# Antibody variants against a phage zinc finger domain protein

The target is a DNA-binding phage zinc finger domain-containing protein from Rhodobacterales.

Target sequence: MPDFTIHTHPVLAVPCPDCRAATGAWCKRPSGHRAADLHRARKEAADRVFISQHGPDATIRFDEDLDRWQIEAADICAPAAP

Starting antibody Fv, numbered sequentially along each chain: VH: QVQLQQSGAELVRPGTSVKISCKASGYLFTHNAFGWVKQRPGHGLEWIGDIFPLVDVANYNEKFKGKATLTADTSSSTAYMQLSSLTSEDSAVYFCATGDFTFDYWGQGTTLTVSS VL: DIQMTQSSSSFSVSLGDRTTITCKASEDIFNNVAWFQQKPGNAPRLLISGASTLQTGVPSRFSGSGSGKDYTLSITSLQTEDVATYYCQQRSRRTTTFGGGTKLEIK

Here is the predicted structure of the unmutated complex.
């Protein structure tokens, strides 16, 4: 099971099926230079794996106070409004 | 020590299907793709396709679309290639291979003989 | 589709000689080239990746060079164990292509 929280970007938890960048490595352009953005095929693959692992209602966000990525399950018992 | 252990030689009749396995050890199975390569006797190497086990994505050489189906089982660290509608043209040695971007590690090869 | 052409299918060379094997791509492949050695009955062995990076355990008499569409593998002092077939490979987005191979033989 991949860990979406340990990389500089959660999508790096999966390899890129487009440019073949391995898990943990940023996507590359054909020239071998770092791509400006992660490839769409990789983002879509990461999303499918994330949903399969954590469910369709889970989210992931960067917590600036903890300086780390956090996975949050859907909270169907969300606190009542005051 | 990375090892790719392929299933044994196959002797089959035309029109049937076969499934060749490639078990990985000493390498993170989900790290990157596994490629499959065909080599007919006296011929060169021909790339069939890649399977990315973690994301369940396969990329095929156009020549092998409809002939080869690549799958993987993460729980057993095993990649599979199924070849369908076999003919004598499919008689070859088939290799699996993997690595970071190209083929650092190779299986020992699986000889497939299709005879009438 | 990217084609990789090795124009010579075989060479006969003398022990100790320098020899070069060439590979031409149908389009610029940005040094995404690997070279493999294969002896009969064995799987291929990776020699060079990234056009020029020598793999661990490969003798230093092997070297790779080139850019754009044109790449070479060089062996500076041919040994008996270097008798093999050599393949170039491009491996870029979603595709992989091998050259047709070049067999080295001893005179």
């Amino acid at each position: 099971m991949p860990d979406f929280t340990i990389h500089t970007h959660p999508v790096l938890a999966v390899p890129c099926p487009d440019c073949r960048a391995a898990t943990g490595a940023w996507c590359k352009r054909p020239s071998g230079h770092r791509a400006a953005d992660l490839h769409r095929a990789r983002k879509e693959a990461a999303d499918r794996v994330f949903i399969s692992q954590h469910g369709p209602d889970a989210t992931i966000r960067f917590d600036e106070d903890l300086d780390r990525w956090q996975i949050e399950a859907a909270d169907i018992c969300a606190p009542a409004a005051p | 020590q990375v090892q790719l252990q392929q299933s044994g030689a196959e002797l089959v009749r035309p029109g049937t299907s076969v499934k060749i396995s490639c078990k990985a050890s000493g390498y993170l199975f989900t790290h990157n793709a596994f490629g499959w390569v065909k080599q007919r006797p006296g011929h060169g190497l021909e790339w069939i396709g890649d399977i990315f086990p973690l994301v369940d994505v396969a990329n095929y050489n156009e020549k092998f679309k409809g002939k080869a189906t690549l799958t993987a089982d993460t729980s057993s660290s095993t990649a599979y290639m199924q070849l369908s509608s076999l003919t004598s043209e499919d008689s070859a040695v088939y290799f699996c291979a993997t690595g970071d971007f190209t083929f650092d590690y190779w299986g020992q090869g699986t000889t497939l003989t299709v005879s009438s | 589709d990217i084609q990789m052409t090795q124009s010579s299918s075989s060479f006969s060379v003398s022990l100790g000689d320098r020899t070069t094997i060439t590979c031409k791509a149908s389009e610029d492949i940005f040094n995404n080239v690997a070279w493999f050695q294969q002896k009969p009955g064995n799987a291929p062995r990776l020699l060079i990746s990234g056009a020029s990076t020598l793999q661990t355990g490969v003798p230093s008499r092997f070297s790779g060079s080139g850019s754009g569409k044109d790449y070479t593998l060089s062996i500076t002092s041919l040994q008996t164990e270097d008798v093999a077939t050599y393949y170039c490979q491009q491996r870029s987005r979603r595709t992989t292509t091998f050259g047709g191979g070049t067999k080295l033989e001893i005179k």

Every structure and every effect on binding described here is a computed prediction, not a measurement.

## Heavy-chain Phe52Leu + light-chain Arg91Gly

Q: How does this variant compare in predicted affinity with the template, the best design so far (here, the starting Fv)?

A: It falls short. Heavy-chain Phe52 in CDR-H2 packs against target Pro15, Cys16, Pro17 and Arg20; leucine keeps only the first three. In CDR-L3, glycine removes a positive charge near target Arg20 but also gives up Arg91's packing there. The lost packing may outweigh any relief from repulsion.

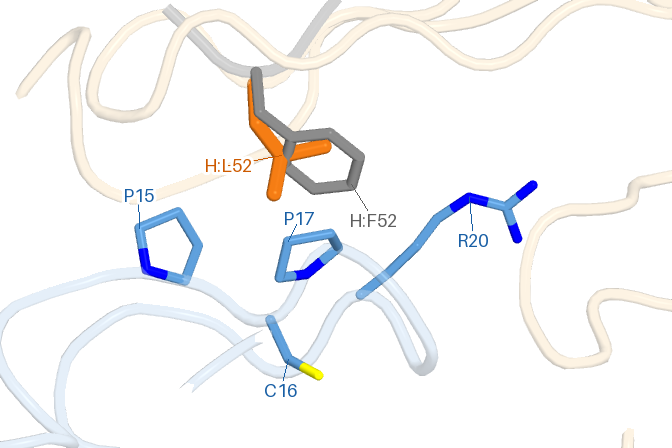
Heavy-chain Phe52Leu beside target Pro15, Cys16, Pro17 and Arg20, with the old side chain gray, the new one orange and target residues blue. Dashes in these pictures mark polar contacts in a single prediction; the text follows the consensus of the predictions, so the two can differ.

## Heavy-chain Asn32Tyr + light-chain Phe30His

Q: Does this pair raise, lower or preserve predicted binding?

A: It lowers it sharply. In the template, heavy-chain Asn32 (CDR-H1) hydrogen-bonds to the target's Arg20 backbone and touches Ala22, while light-chain Phe30 (CDR-L1) rests on target Pro30 and Ser31. The variant cannot be placed reliably, so contacts do not explain the drop.

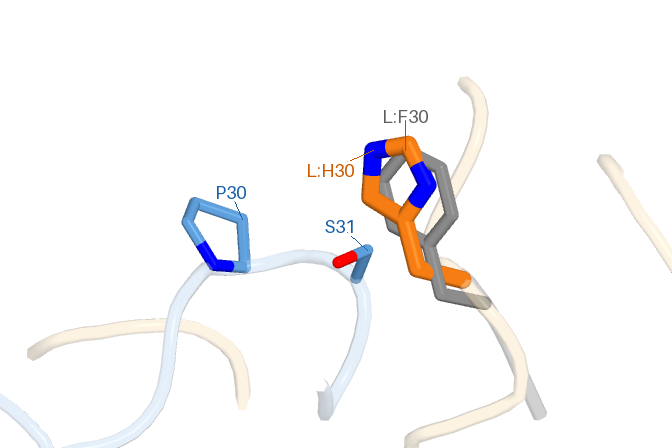
Light-chain Phe30His with target Pro30 and Ser31.

## Heavy-chain Val55Glu + light-chain Thr96Tyr

Q: Is this variant a weaker or stronger partner for the target?

A: Much weaker, the prediction suggests. Heavy-chain Val55 (CDR-H2) sits against target Val14 and Ala45, and light-chain Thr96 (CDR-L3) grazes target Arg20. No dependable pose emerges. A charge on that nonpolar patch could be costly, as could a bulky ring near Arg20.

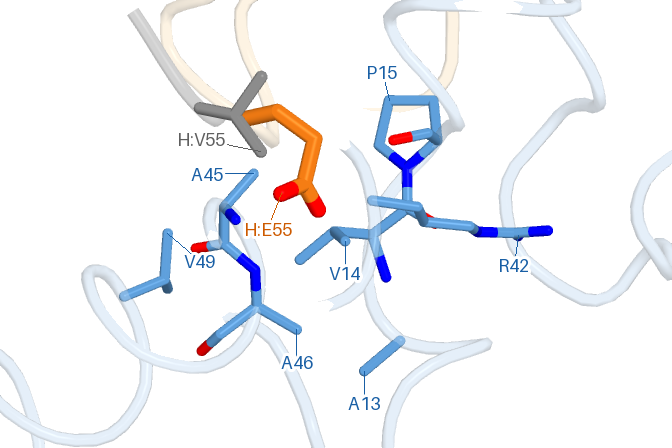
Heavy-chain Val55Glu laid onto the template's pose, near target Val14, Pro15, Ala45 and Val49.

## Heavy-chain Phe52Ile + light-chain Phe30Trp

Q: Are these replacements predicted to strengthen or weaken binding?

A: They are predicted to weaken it greatly. Both alter a ring that lies against target proline: heavy-chain Phe52 on Pro15 and Pro17, light-chain Phe30 on Pro30. Shape may matter beyond hydrophobicity, but the pose is too uncertain to tell.

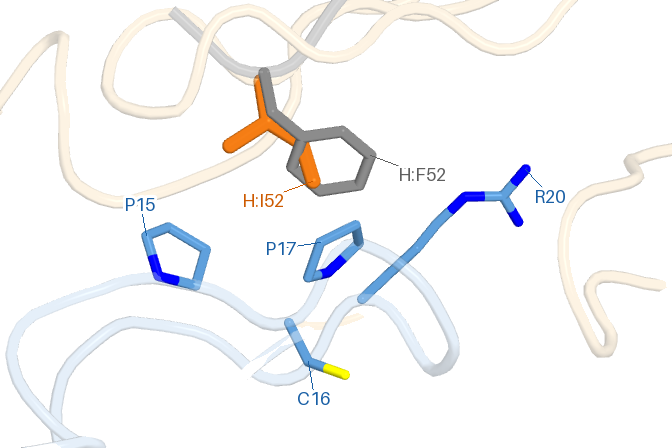
Heavy-chain Phe52Ile with target Pro15, Cys16, Pro17 and Arg20.

## Light-chain Asn32Tyr + Arg94Tyr

Q: How does this variant's expected affinity compare with the template's?

A: It is lower. In CDR-L1, Tyr32 trades a hydrogen bond to the target's Pro30 backbone for packing. In CDR-L3, Tyr94 still touches target Asp18 and gains a backbone hydrogen bond to Arg20, but loses arginine's salt bridge and backbone bond with Asp18. Light-chain Thr95 also loses its bond to Arg20. The rings probably fail to repay these polar losses.

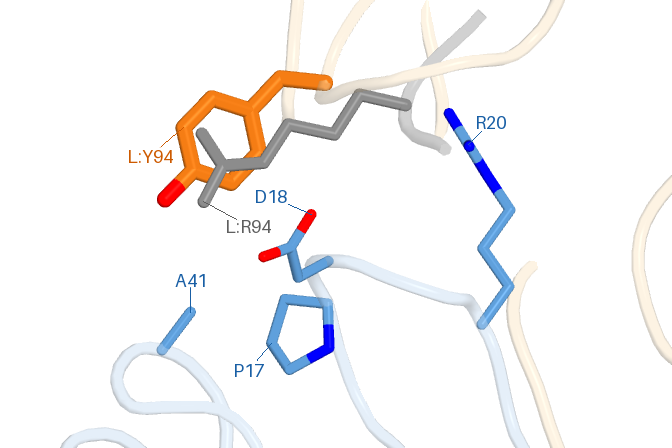
Light-chain Arg94Tyr with target Pro17, Asp18, Arg20 and Ala41.

## Heavy-chain Val55Ile

Q: Does Val55Ile raise, lower or preserve computed binding?

A: It raises it, and this variant becomes the template. Isoleucine keeps valine's packing on target Val14 and Ala45 and its backbone hydrogen bond to Arg48, and also reaches Pro17. The extra carbon likely fills this nonpolar patch better, although light-chain Arg94 loses its backbone bond with target Asp18.

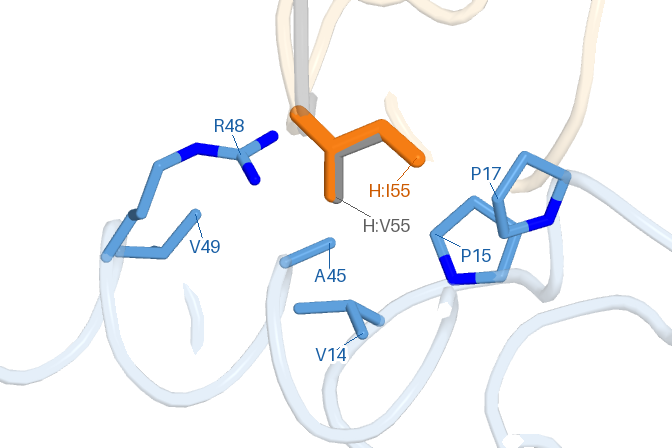
Heavy-chain Val55Ile with target Val14, Pro15, Pro17, Ala45, Arg48 and Val49.

## Heavy-chain Asp100Asn + light-chain Asn32Asp

Q: Does this pair make a weaker or stronger partner?

A: Stronger, as modelled, and both replacements enter the template. In CDR-H3, Asp100 only brushes the target, whereas Asn100 packs on target Ala22 and hydrogen-bonds to its backbone, perhaps because an amide can donate a hydrogen. Neighboring Phe101 gains packing on target Cys19 and Ala21 and a backbone bond with Arg20.

Light-chain Asp32 loses the bond to target Pro30, and bonds from heavy-chain Asn59 and light-chain Thr95 also disappear. Neither replacement can be credited alone.

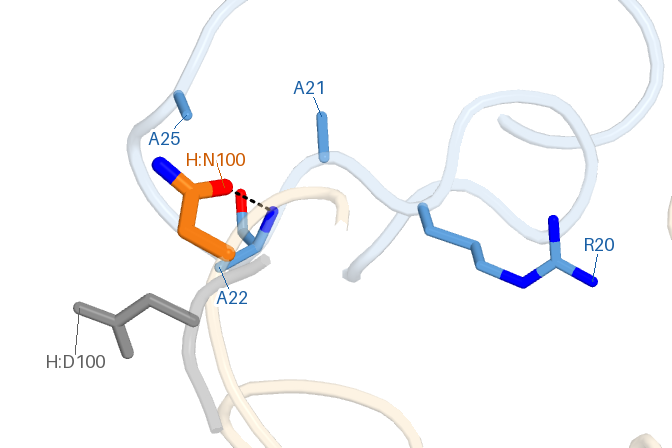
Heavy-chain Asp100Asn with target Arg20, Ala21, Ala22 and Ala25.

## Heavy-chain Phe101Glu + light-chain Arg94Trp

Q: Is this variant predicted to strengthen or weaken binding?

A: It is predicted to weaken it greatly. Heavy-chain Phe101 covers target Cys19, Arg20, Ala21 and Lys28; glutamate merely skims Thr23 and Ala25. The pose shifts, and light-chain Trp94 lands on target Val14, Pro15 and Val49, without arginine's salt bridge to Asp18. Two anchors seem to go at once.

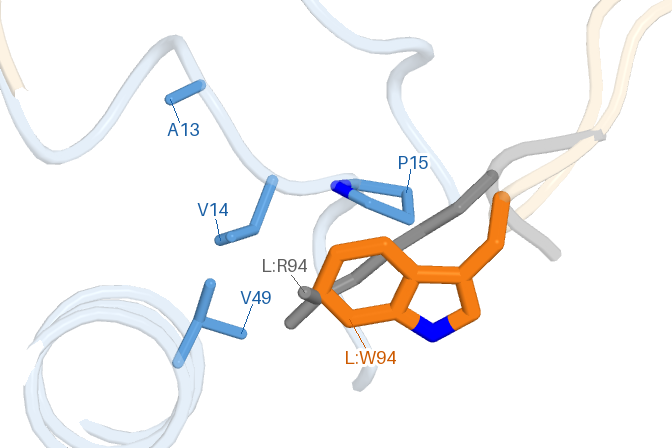
Light-chain Arg94Trp, with the template laid onto the new pose, near target Ala13, Val14, Pro15 and Val49.

## Heavy-chain Ala58Thr + light-chain Thr96Glu

Q: How does this variant measure up to the template in predicted affinity?

A: It outperforms the template and replaces it. Light-chain Thr96 hardly reaches target Arg20, but the longer, acidic Glu96 packs against it and forms a salt bridge. Heavy-chain position 58 (CDR-H2) makes no consistent contact with either side chain. Heavy-chain Ile55 adds target Pro15 and Phe101 adds Ala25. The salt bridge is the likeliest cause, though an indirect effect of Thr58 remains possible.

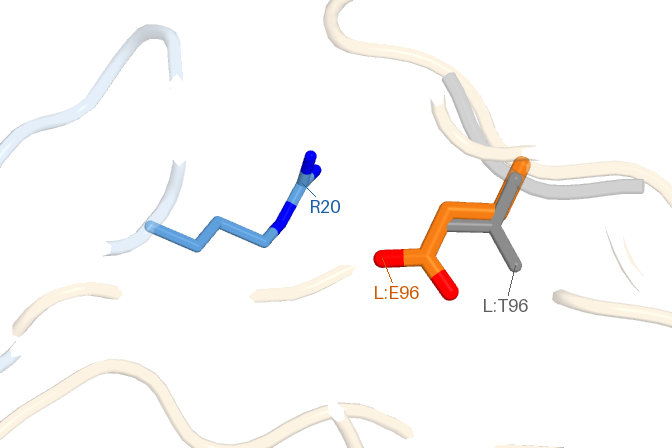
Light-chain Thr96Glu with target Arg20.

## Heavy-chain His31Tyr + Asn100Asp

Q: Do these replacements raise, lower or preserve expected binding?

A: They lower it. In CDR-H1, Tyr31 keeps histidine's packing on target Ala22 and Thr23 and still bonds to Thr23 through its backbone. Returning to Asp100 gives up the packing and hydrogen bond at Ala22. This fits a preference for asparagine, although tyrosine may share the cost.

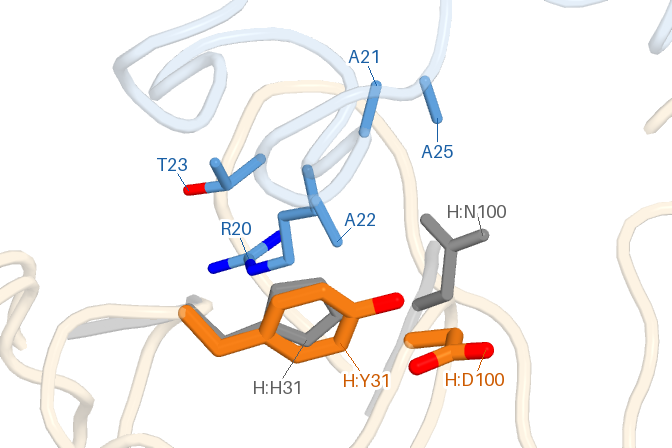
Heavy-chain His31Tyr + Asn100Asp with target Arg20, Ala21, Ala22, Thr23 and Ala25.

## Heavy-chain Phe101Leu

Q: Is the Phe101Leu variant a weaker or stronger partner?

A: Weaker, by prediction. Phenylalanine spans target Cys19, Arg20, Ala21, Ala25 and Lys28 and makes a backbone bond with Arg20; leucine only grazes Lys28. Heavy-chain Asn100 also lets go of target Ala22, suggesting that the ring helps seat CDR-H3.

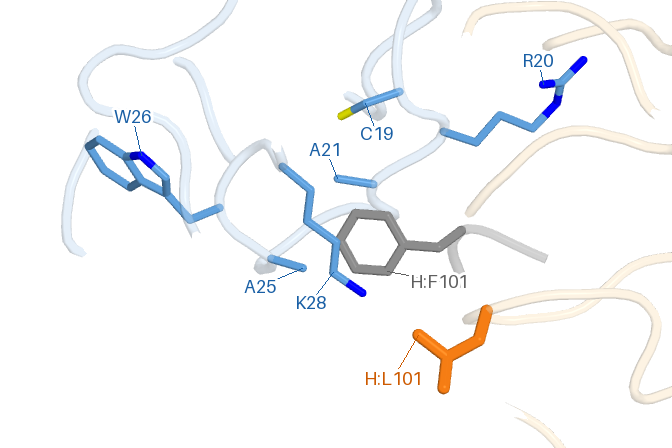
Heavy-chain Phe101Leu with target Cys19, Arg20, Ala21, Ala25, Trp26 and Lys28.

## Light-chain Glu96Gln

Q: Is Glu96Gln predicted to strengthen or weaken binding?

A: It is predicted to weaken it greatly. Glutamine, similar in size but neutral, still packs on target Arg20 without a salt bridge. Heavy-chain His31 and Asn32 also lose hydrogen bonds to target Thr23 and Arg20, respectively. This lone replacement points to the charge as what matters.

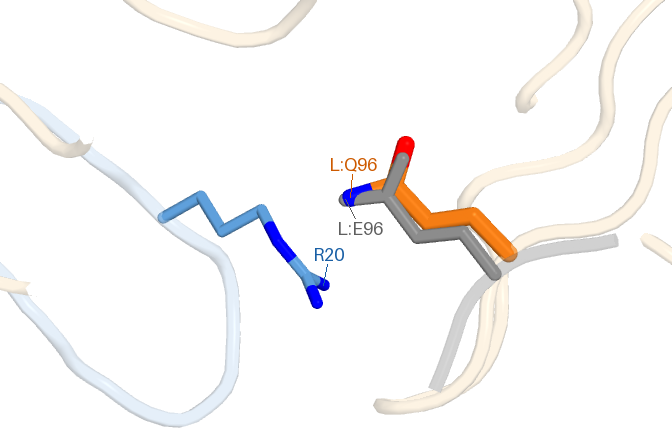
Light-chain Glu96Gln with target Arg20.

## Heavy-chain Phe101Val

Q: How does Phe101Val compare with the template in computed affinity?

A: It falls short. Valine keeps no lasting hold on the target, and heavy-chain Asn100 again loses target Ala22. A short, branched side chain probably cannot span the surface that the ring covers.

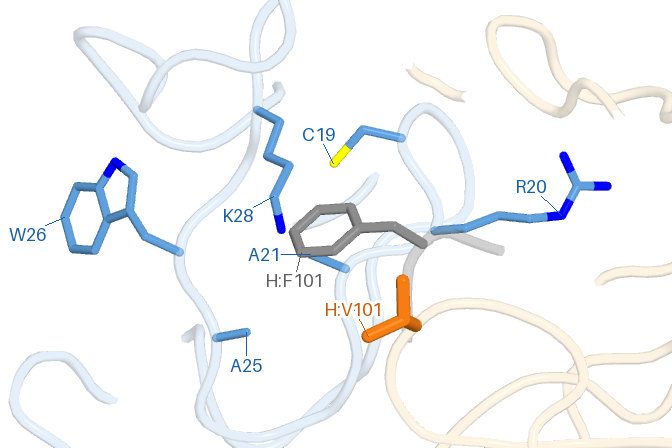
Heavy-chain Phe101Val with target Cys19, Arg20, Ala21, Ala25, Trp26 and Lys28.

## Heavy-chain Phe101His

Q: Does Phe101His raise, lower or preserve predicted binding?

A: It lowers it. Of phenylalanine's contacts, histidine retains only target Lys28, and heavy-chain Asn100 releases target Ala22. A smaller, more polar ring is apparently insufficient, so the site seems to want one that is both large and nonpolar.

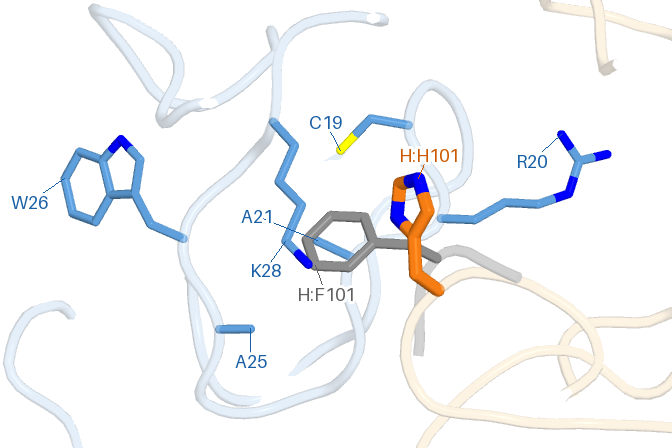
Heavy-chain Phe101His with target Cys19, Arg20, Ala21, Ala25, Trp26 and Lys28.

## Heavy-chain Phe52Ala + light-chain Arg91Asn

Q: Is this variant a weaker or stronger partner for the target?

A: Much weaker, as modelled. Heavy-chain Ala52 loses the ring's packing on target Pro15, Cys16 and Pro17. Light-chain Asn91 scarcely meets target Arg20, whereas arginine packs on it and hydrogen-bonds to the Cys19 backbone. Again, removing the like charge does not appear to offset the lost contacts, though the two replacements cannot be separated.

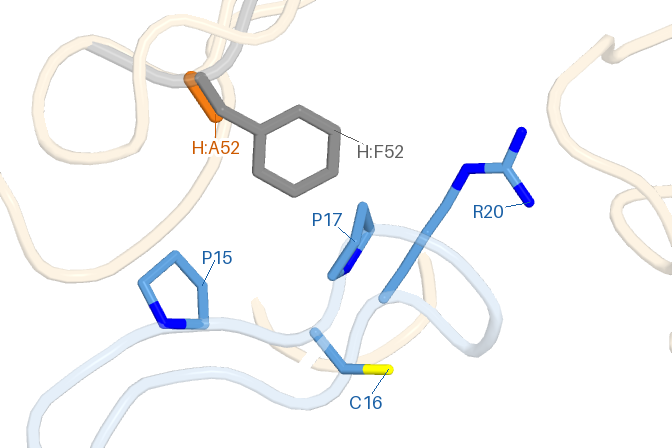
Heavy-chain Phe52Ala with target Pro15, Cys16, Pro17 and Arg20.

## Light-chain Asp32Tyr + Glu96Ser

Q: Is this pair predicted to strengthen or weaken binding?

A: It is predicted to weaken it greatly. Tyr32 packs on target Pro30, which aspartate only brushes, and hydrogen-bonds to the Lys28 backbone. Ser96, however, loses both the packing and the salt bridge with target Arg20. Given the glutamine result, that loss probably dominates.

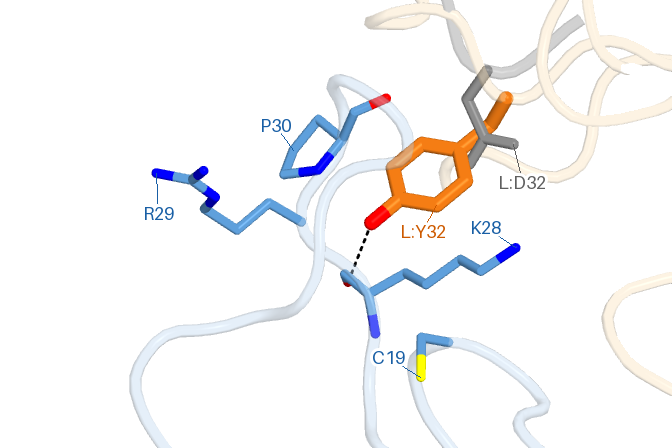
Light-chain Asp32Tyr with target Cys19, Lys28, Arg29 and Pro30.

## Heavy-chain Phe101Ala + light-chain Phe30Tyr

Q: How does this variant compare with the template in expected affinity?

A: It falls short. Heavy-chain Ala101 makes no stable contact, and Asn100 loses target Ala22. Light-chain Tyr30 still rests on target Pro30 but trades a backbone bond with Ser31 for packing. The missing ring at 101 is the likelier cause, as the single replacements there suggest.

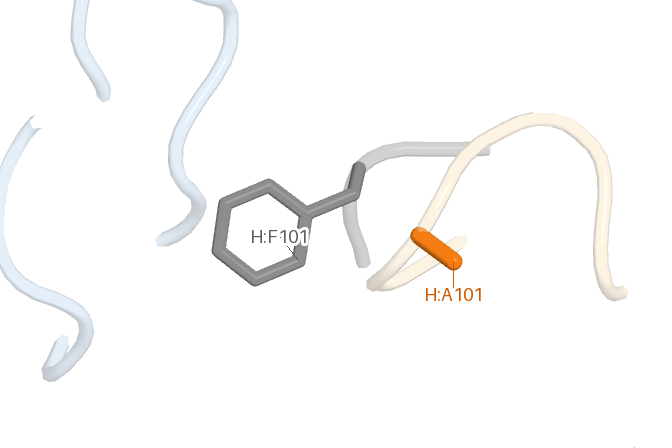
Heavy-chain Phe101Ala, with the template laid onto the new pose and no target residue near enough to draw.

## The final design and the target's preferences

The best design is the template reached with Ala58Thr + Thr96Glu. It carries heavy-chain Val55Ile + Ala58Thr + Asp100Asn and light-chain Asn32Asp + Thr96Glu. Its interface is modelled with confidence, and it is predicted to bind far better than the starting Fv.

Final sequence: VH: QVQLQQSGAELVRPGTSVKISCKASGYLFTHNAFGWVKQRPGHGLEWIGDIFPLIDVTNYNEKFKGKATLTADTSSSTAYMQLSSLTSEDSAVYFCATGNFTFDYWGQGTTLTVSS VL: DIQMTQSSSSFSVSLGDRTTITCKASEDIFNDVAWFQQKPGNAPRLLISGASTLQTGVPSRFSGSGSGKDYTLSITSLQTEDVATYYCQQRSRRTETFGGGTKLEIK

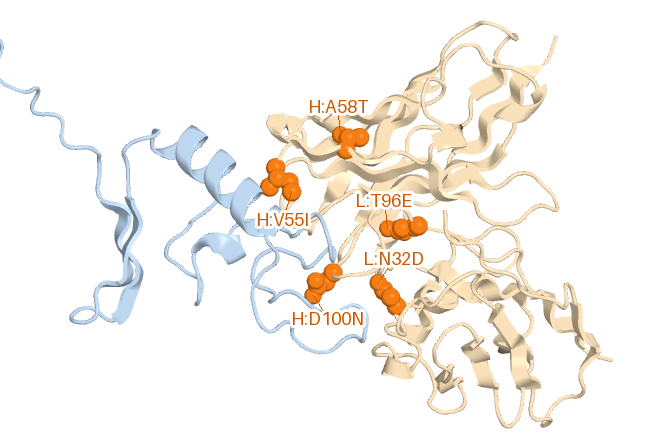
The final complex, with the target pale blue, the binder pale orange and side chains that differ from the start as orange spheres.

The predictions favor a binder that surrounds target Arg20, with salt bridges from light-chain Glu96 and heavy-chain Asp50 and a large nonpolar ring at heavy-chain 101 lying across it and its neighbors. They also favor isoleucine at heavy-chain 55, against target Val14, Pro15, Pro17 and Ala45.

Support is less direct for features changed only in pairs: heavy-chain Phe52 and light-chain Phe30 on the target's prolines, heavy-chain His31, Asn32 and Asn100 along target Arg20 to Thr23, light-chain Arg91 beside Cys19, and light-chain Arg94 opposite Asp18. The individual value of heavy-chain Thr58 and light-chain Asp32 is unresolved.

Above all, the predictions argue against neutralizing light-chain Glu96 or putting a smaller or more polar side chain in place of heavy-chain Phe101. More tentatively, they disfavor a charge at heavy-chain 55, loss of the ring at heavy-chain 52, and aromatic replacements for light-chain Arg94.